# Mutating a minibinder against a WYL domain protein

The target is a WYL domain-containing protein from Alphaproteobacteria.

Target sequence: MDDTRLKLMEAIARKRLVTAHYNGQVLTLAPHLLFERRGDLFISALNLGKSWRSDEDPRLGHFKLDGLASIELSEDEFAPLPGFEPAPPREEDTPLLGV

Starting binder: SEEEELRRRARELARENPDATFEELERGFVDIYFEVKGLPPPTPEQRRNIARFMRRIGYLPLVLEPFVEAHRRELAAAAQ

Computed backbone of the complex, before any changes:
Amino acid sequence: MDDTRLKLMEAIARKRLVTAHYNGQVLTLAPHLLFERRGDLFISALNLGKSWRSDEDPRLGHFKLDGLASIELSEDEFAPLPGFEPAPPREEDTPLLGV
Amino acid sequence: SEEEELRRRARELARENPDATFEELERGFVDIYFEVKGLPPPTPEQRRNIARFMRRIGYLPLVLEPFVEAHRRELAAAAQ
């Protein structure tokens, strides 16, 4: 069974970049954490296409898995953001797997 | 193939652990999955959370239940 959710889990375990379709655009993401919120699955991921101001540190976005399509693992790896801790964004969230 | 290896390992897991609960088999299969896929092994906490995830997405019931049921029938037949 080929399952998008299993692909994301694998990408996190391997620290691999992924490409995905989201809102009609192709994103390149560095997925850091798979977590659950009230029965929905999410990832915390860095969007490599996003621009950051010179006085701004890059930060993880939160993406609902149901909104991601056409996920493909890249051969390229990533290093986790400095200071990343595998904790979910909210206390009620359940972490599943982090880098 | 990885799928064939996963099925073989799931069968062994169920046969070698006749007293295990389904939840225990689910966690054991997570270790097998990561090993067969060549992934870094999960921590005990990660294993439990991943097992719950795999169950919620329907993956574990499809993979494990046939082997658990078959093993249970074999034990019942041997007890005749």
């Amino acid at each position: 069974m080929d399952d998008t959710r299993l692909k994301l889990m694998e990408a996190i375990a391997r620290k691999r970049l992924v490409t995905a379709h989201y809102n009609g655009q192709v994103l390149t993401l560095a997925p850091h954490l798979l977590f659950e919120r009230r029965g929905d699955l999410f990832i915390s991921a860095l969007n490599l296409g996003k621009s950051w101001r010179s006085d701004e540190d890059p930060r993880l976005g939160h993406f609902k898995l149901d909104g991601l399509a056409s996920i493909e693992l890249s051969e390229d790896e990533f290093a986790p953001l400095p200071g990343f801790e595998p904790a979910p964004p909210r206390e009620e969230d359940t972490p599943l797997l982090g880098v | 193939s990885e799928e064939e290896e996963l099925r073989r390992r799931a069968r062994e897991l169920a046969r070698e652990n006749p007293d295990a609960t389904f939840e225990e088999l689910e966690r054991g299969f997570v270790d097998i999955y990561f090993e067969v896929k060549g992934l870094p092994p999960p921590t005990p906490e990660q294993r439990r959370n991943i097992a719950r995830f795999m169950r919620r997405i329907g993956y574990l019931p499809l993979v494990l239940e046939p082997f658990v049921e078959a093993h249970r029938r074999e034990l019942a037949a041997a007890a005749q």

All structures and outcomes here are computed predictions, and none has been tested experimentally.

## Helix 2 and the following loop

Round 1 changes the binder's tyrosine 33 to leucine, and predicted affinity falls sharply. Tyr33, in helix 2, rests against the target's Met9, and with leucine the binder has no reliable placement. Aromatic rings pair well with methionine, and a shorter, branched side chain may be a poor substitute. The starting design remains the template, meaning the best design so far, which is replaced only when a round improves on it.

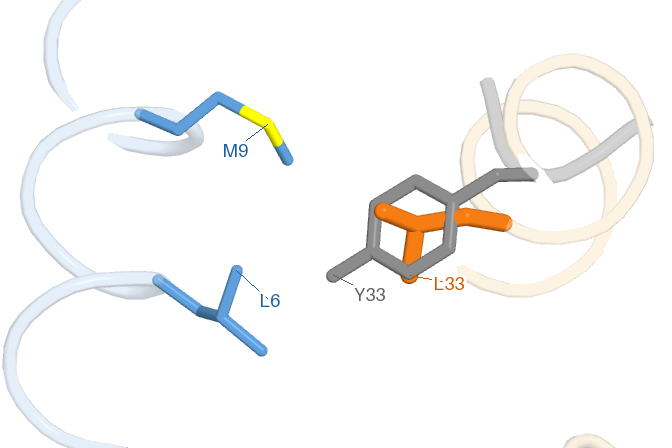
Tyrosine 33 to leucine beside target Leu6 and Met9, with the old side chain gray, the new one orange and target residues blue. Each close-up shows one of several predicted models, with close polar atoms joined by dashes; a bond that most other predictions lack is treated as absent in the text.

Round 2 combines leucine 39 to tryptophan with glutamine 46 to leucine, and predicted affinity is about the same. The binder's loop residue Leu39 lies on target Ala13 and Arg14, and tryptophan extends to Met9 and Glu10 as well. In helix 3, binder position 46 shifts from target Leu97 to Pro95 and Leu96. Losses elsewhere, including binder Tyr33 against target Met9, may offset the wider coverage.

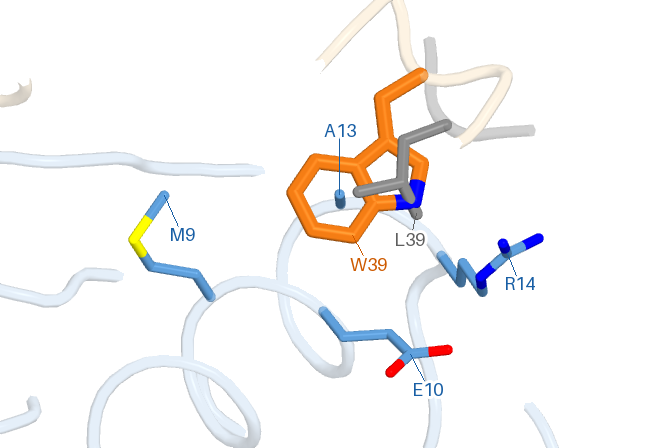
Leucine 39 to tryptophan, with target Met9, Glu10, Ala13 and Arg14.

## Helices 3 and 4

In round 3, arginine 52 to serine and alanine 76 to leucine leave predicted affinity essentially unchanged. The binder's Arg52, in helix 3, only grazes target Thr94 and Leu96, and serine makes no lasting contact. Position 76, in binder helix 4, engages the target in neither form, so little seems to be at stake.

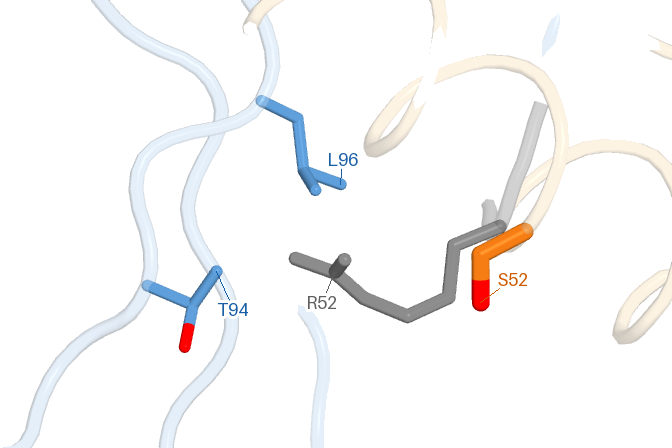
Arginine 52 to serine near target Thr94 and Leu96.

Round 4, phenylalanine 53 to tyrosine with arginine 56 to asparagine, is predicted to destabilize the complex. Phe53, in binder helix 3, occupies a largely hydrophobic patch formed by target Arg5, Met9, Leu34, Leu41 and Leu96. Tyrosine keeps these neighbors and adds a hydrogen bond to the Arg5 backbone, but binder Asn56 loses the salt bridge that arginine makes with target Glu36. The cost could come from that lost charge pair or from burying a hydroxyl.

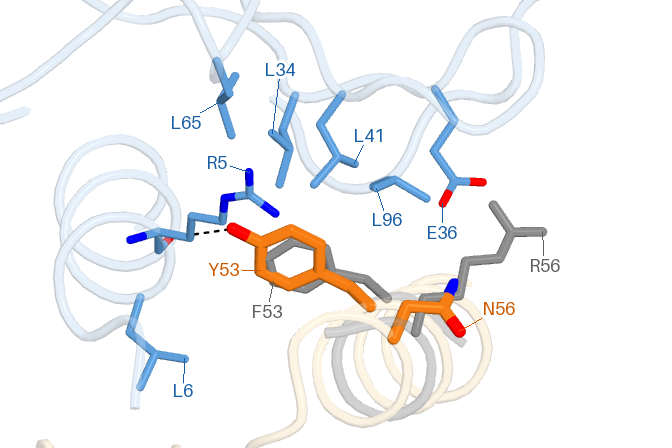
Phenylalanine 53 to tyrosine and arginine 56 to asparagine, with target residues including Arg5, Leu34, Glu36, Leu41 and Leu96.

Round 5 takes arginine 56 to proline and tyrosine 59 to leucine, and predicted affinity falls steeply. In the template, Arg56 pairs with target Glu36, and Tyr59 in helix 4 leans on target Leu6. The variant has no convincing bound arrangement. Proline removes the charge and may distort helix 3, although its effect cannot be separated from the leucine's.

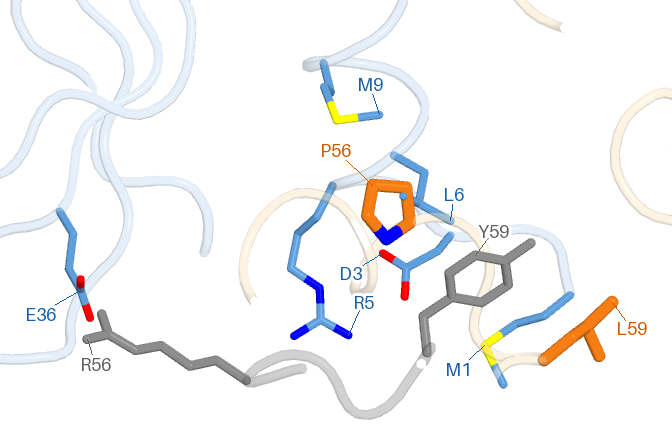
Arginine 56 to proline and tyrosine 59 to leucine, overlaid on the template's pose, with target residues including Leu6 and Glu36.

With tyrosine 59 to phenylalanine in round 6, predicted affinity holds steady. Either ring sits against target Leu6, which suggests that the hydroxyl adds little in this template.

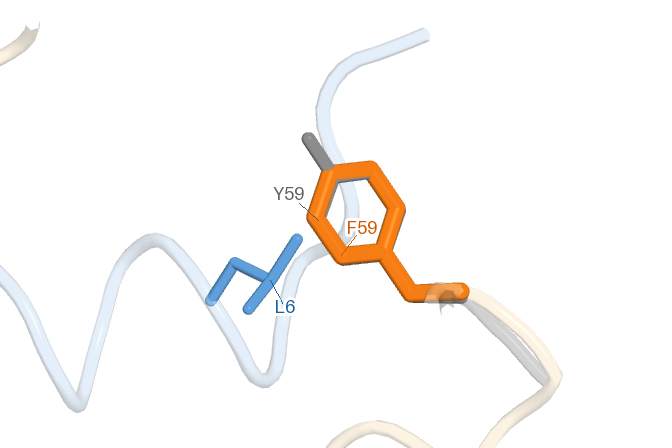
Tyrosine 59 to phenylalanine beside target Leu6.

Round 7 pairs isoleucine 50 to leucine with phenylalanine 53 to tyrosine, and predicted affinity falls. The binder's Ile50 presses on target Met9, whereas leucine merely brushes target Leu96. Binder Tyr53 lacks the contact that phenylalanine has with target Arg5, and binder Phe34 comes off Met9. Looser packing is a plausible cause, but neither mutation is tested alone.

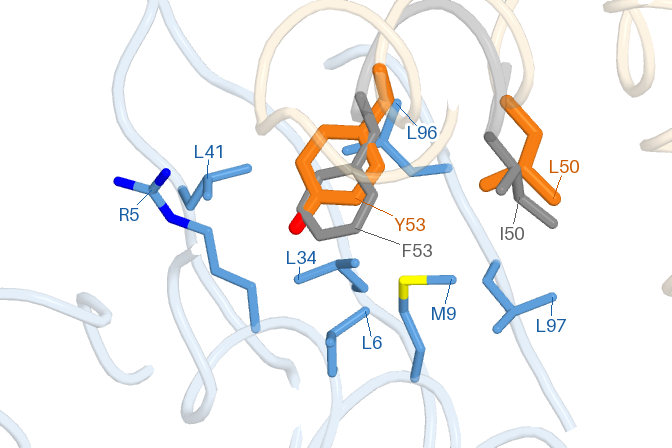
Isoleucine 50 to leucine and phenylalanine 53 to tyrosine, with target residues including Arg5, Met9, Leu41 and Leu96.

## The binder's scaffold and the target's N-terminus

Round 8 changes asparagine 17 to leucine and phenylalanine 22 to leucine, and predicted affinity rises. These binder positions, in a loop and in helix 2 respectively, have no persistent target contact before or after. Elsewhere, binder Glu3 gains a hydrogen bond to the backbone of target Met1 and binder Leu62 settles against that residue, while binder Met54 leaves target Met9. The benefit may come indirectly, through the way the binder's helices sit together. Both mutations enter the template.

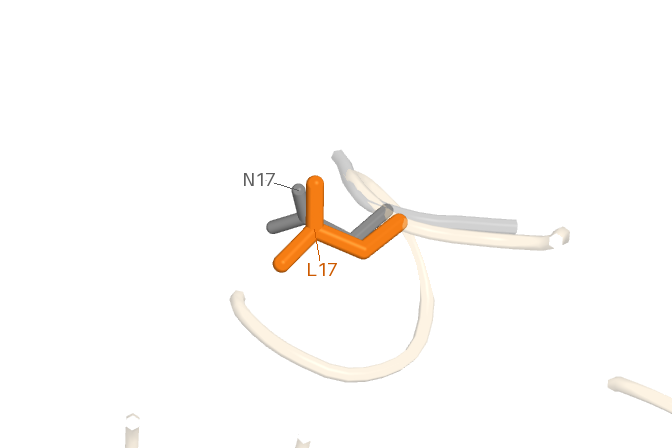
Asparagine 17 to leucine, with no target residue near enough to show.

Round 9 repeats tyrosine 59 to phenylalanine, which is now predicted to destabilize the complex. The ring keeps target Leu6 and also reaches Met1, but the hydrogen bond from binder Glu3 to Met1 disappears. The starting design has no such bond to lose, which may explain why the same mutation is neutral in round 6.

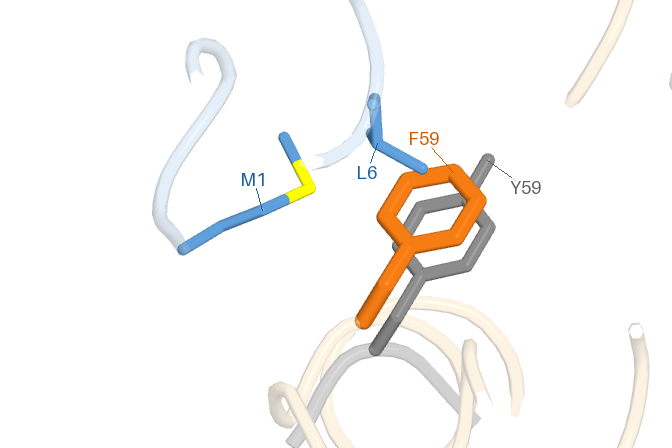
Tyrosine 59 to phenylalanine with target Met1 and Leu6.

In round 10, glutamate 3 to asparagine accompanies phenylalanine 34 to tyrosine, and predicted affinity falls. In binder helix 1, the shorter Asn3 gives up the hydrogen bond to target Met1. In helix 2, Phe34 sits against target Met9, whereas tyrosine only skims Met9 and Leu97. Either loss could be responsible.

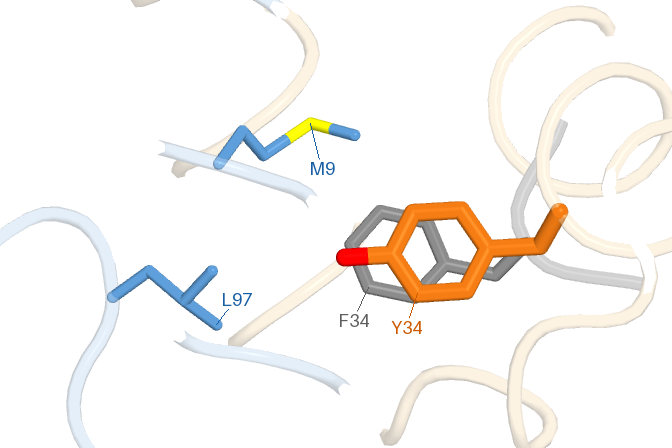
Phenylalanine 34 to tyrosine near target Met9 and Leu97.

## The hydrophobic patch between the target's helix and strands

Round 11, phenylalanine 53 to methionine, is predicted to stabilize the complex. Methionine keeps target Leu41 and Leu96 but gives up Arg5, Met9 and Leu34. Meanwhile, binder Asn49 gains contact with target Thr94, and binder Ile50 with target Leu96. A slimmer, flexible side chain may let helix 3 fit the target's strand better, even though it touches less of the target itself. Met53 joins the template.

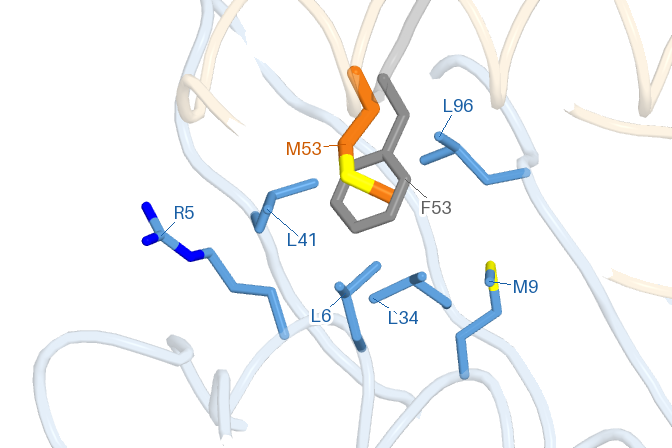
Phenylalanine 53 to methionine among target Arg5, Leu6, Met9, Leu34, Leu41 and Leu96.

Round 12 mutates tyrosine 33 to valine, and predicted affinity falls a long way. The ring that meets target Met9 is gone, and the complex can no longer be modelled with confidence. Together with round 1, this suggests that hydrophobicity alone is insufficient here, whether the tyrosine serves the interface or the binder's own fold.

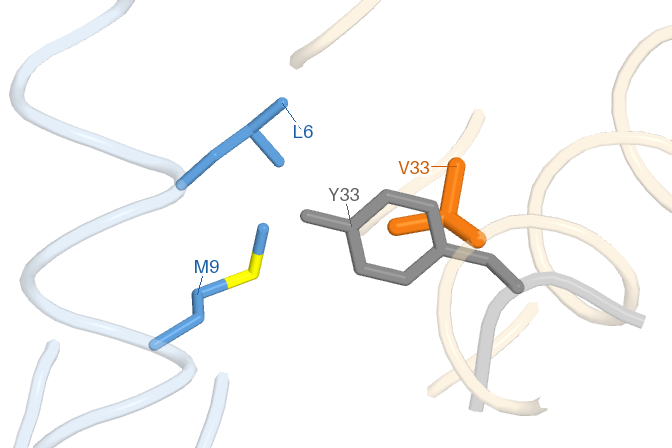
Tyrosine 33 to valine beside target Leu6 and Met9.

Leucine 39 to methionine and methionine 53 to tryptophan, in round 13, are predicted to destabilize the complex. Binder position 39 keeps target Ala13 but trades Arg14 for Glu10. Binder Trp53 retains target Leu41 and Leu96 and spreads to Arg5, Leu6 and Glu36. Its bulk may hinder the seating of helix 3, though the loop mutation could also contribute.

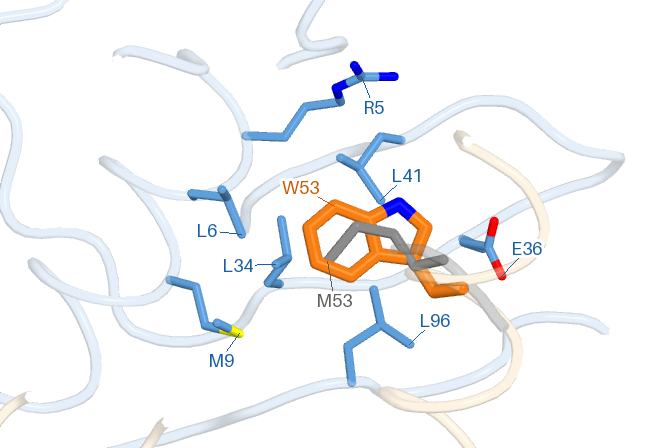
Methionine 53 to tryptophan, with target residues including Arg5, Leu6, Glu36, Leu41 and Leu96.

## Along helix 3

Round 14 changes asparagine 49 to glutamate, and predicted affinity falls sharply. The binder's Asn49 lies against target Thr94 and Leu96 and hydrogen bonds to the backbone of Pro95. With glutamate, no dependable pose emerges. An amide can donate a hydrogen bond to a backbone carbonyl and a carboxylate cannot, so the mutation probably replaces a well-matched polar contact with an unpaired charge.

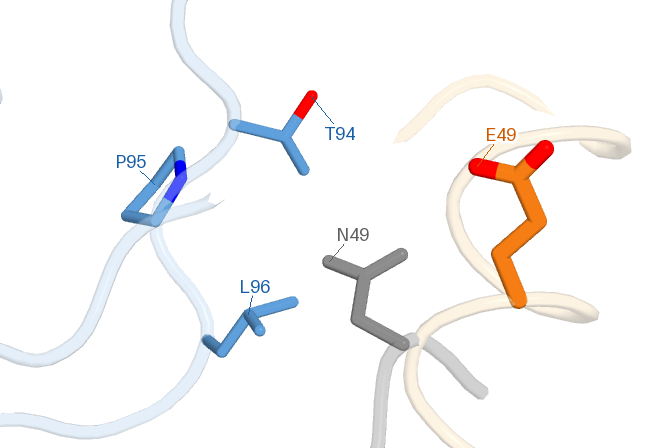
Asparagine 49 to glutamate with target Thr94, Pro95 and Leu96.

Isoleucine 57 to methionine, in round 15, makes no appreciable difference to predicted affinity. Both side chains cover target Arg5 and Leu6. Methionine also reaches target Asp3, a charged residue that probably offers it little. The template keeps isoleucine.

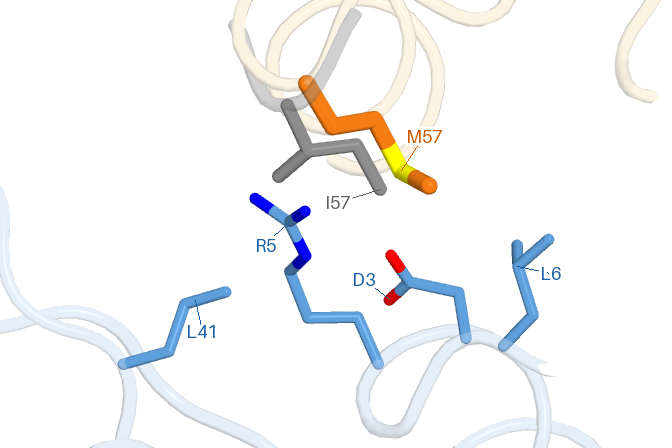
Isoleucine 57 to methionine with target Asp3, Arg5, Leu6 and Leu41.

Round 16, asparagine 49 to methionine with valine 63 to leucine, is predicted to destabilize the complex severely. The variant cannot be placed reliably on the target. Val63, in binder helix 4, has no steady target contact, while methionine cannot reproduce the hydrogen bond to target Pro95. Position 49 is therefore the likelier cause, although a change in internal packing is also possible.

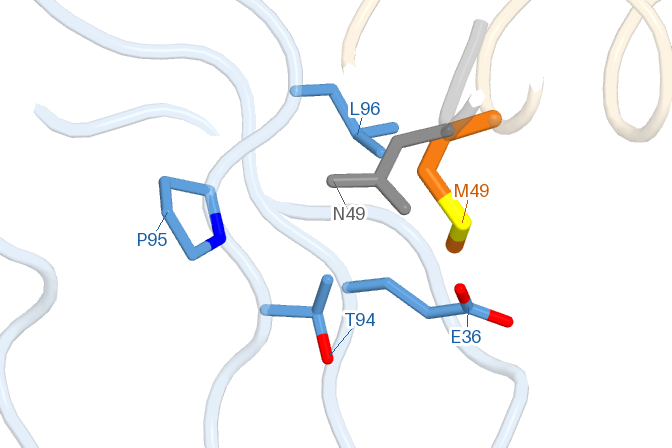
Asparagine 49 to methionine with target Glu36, Thr94, Pro95 and Leu96.

Round 17 takes arginine 47 to lysine and histidine 71 to tyrosine, and predicted affinity rises. These positions, in binder helices 3 and 4, make no sustained contact with the target in either version, so the contacts do not explain the gain. Both mutations are carried forward.

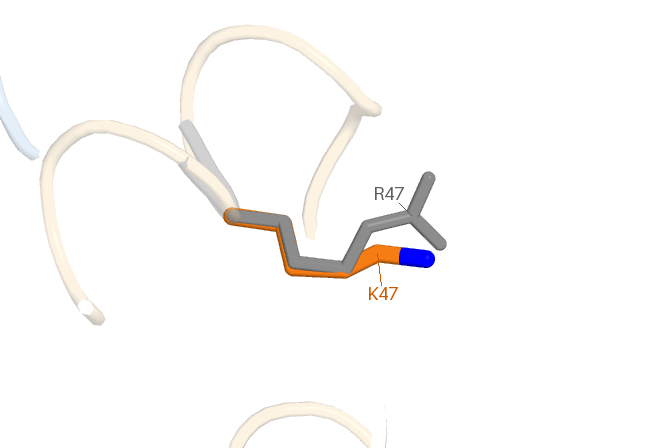
Arginine 47 to lysine, with no target residue close enough to draw.

In round 18, proline 40 to isoleucine comes with asparagine 49 to isoleucine, and predicted affinity falls steeply. The binder's loop residue Pro40 only brushes target Ala13, whereas Asn49 holds the backbone of target Pro95. The variant has no trustworthy pose. Loss of that hydrogen bond fits every replacement tried at position 49, though removing proline may also loosen the loop.

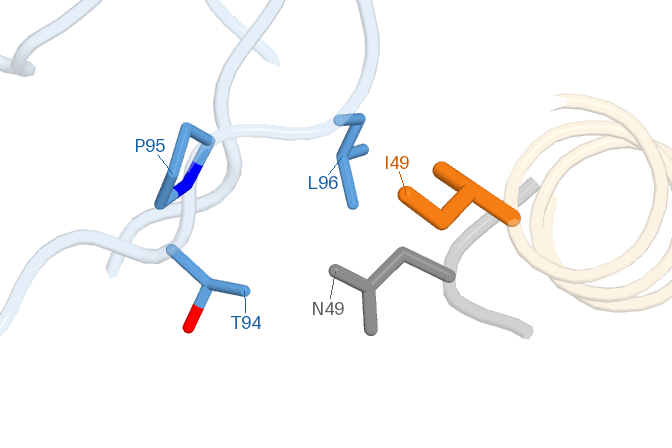
Asparagine 49 to isoleucine with target Thr94, Pro95 and Leu96.

## The whole interface

The best design is the template from round 17, with predicted affinity far above the start. It carries asparagine 17 to leucine, phenylalanine 22 to leucine, arginine 47 to lysine, phenylalanine 53 to methionine and histidine 71 to tyrosine, and its interface is modelled with confidence.

Final binder: SEEEELRRRARELARELPDATLEELERGFVDIYFEVKGLPPPTPEQKRNIARMMRRIGYLPLVLEPFVEAYRRELAAAAQ

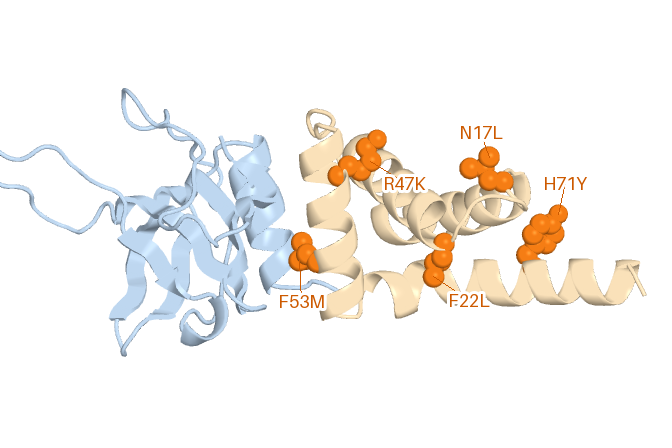
The final complex, with the target pale blue, the binder pale orange and the side chains that differ from the start as orange spheres.

The predictions favor a mostly hydrophobic binder face with well-placed polar anchors. Binder Tyr33, Phe34 and Ile50 surround target Met9, binder Met54, Ile57 and Tyr59 cover target Leu6, and binder Leu39 rests on target Ala13 and Arg14. Against target Leu41 and Leu96, binder position 53 does best with flexible methionine. The clearest polar preference is for binder Asn49, bonded to the backbone of target Pro95. In the final model, binder Glu3 and Lys37 also hydrogen bond to target Met1 and Arg14 respectively, and binder Arg52 and Arg56 form salt bridges with target Glu36.

The predictions argue most strongly against replacing Asn49 or putting a smaller aliphatic residue at position 33. Designs with tyrosine or tryptophan at 53, or without Arg56, also fare worse, though always alongside another mutation. New polar contacts to target Glu10 appear only in designs with lower predicted affinity, so added contacts alone are a poor guide, and positions away from the interface deserve attention too.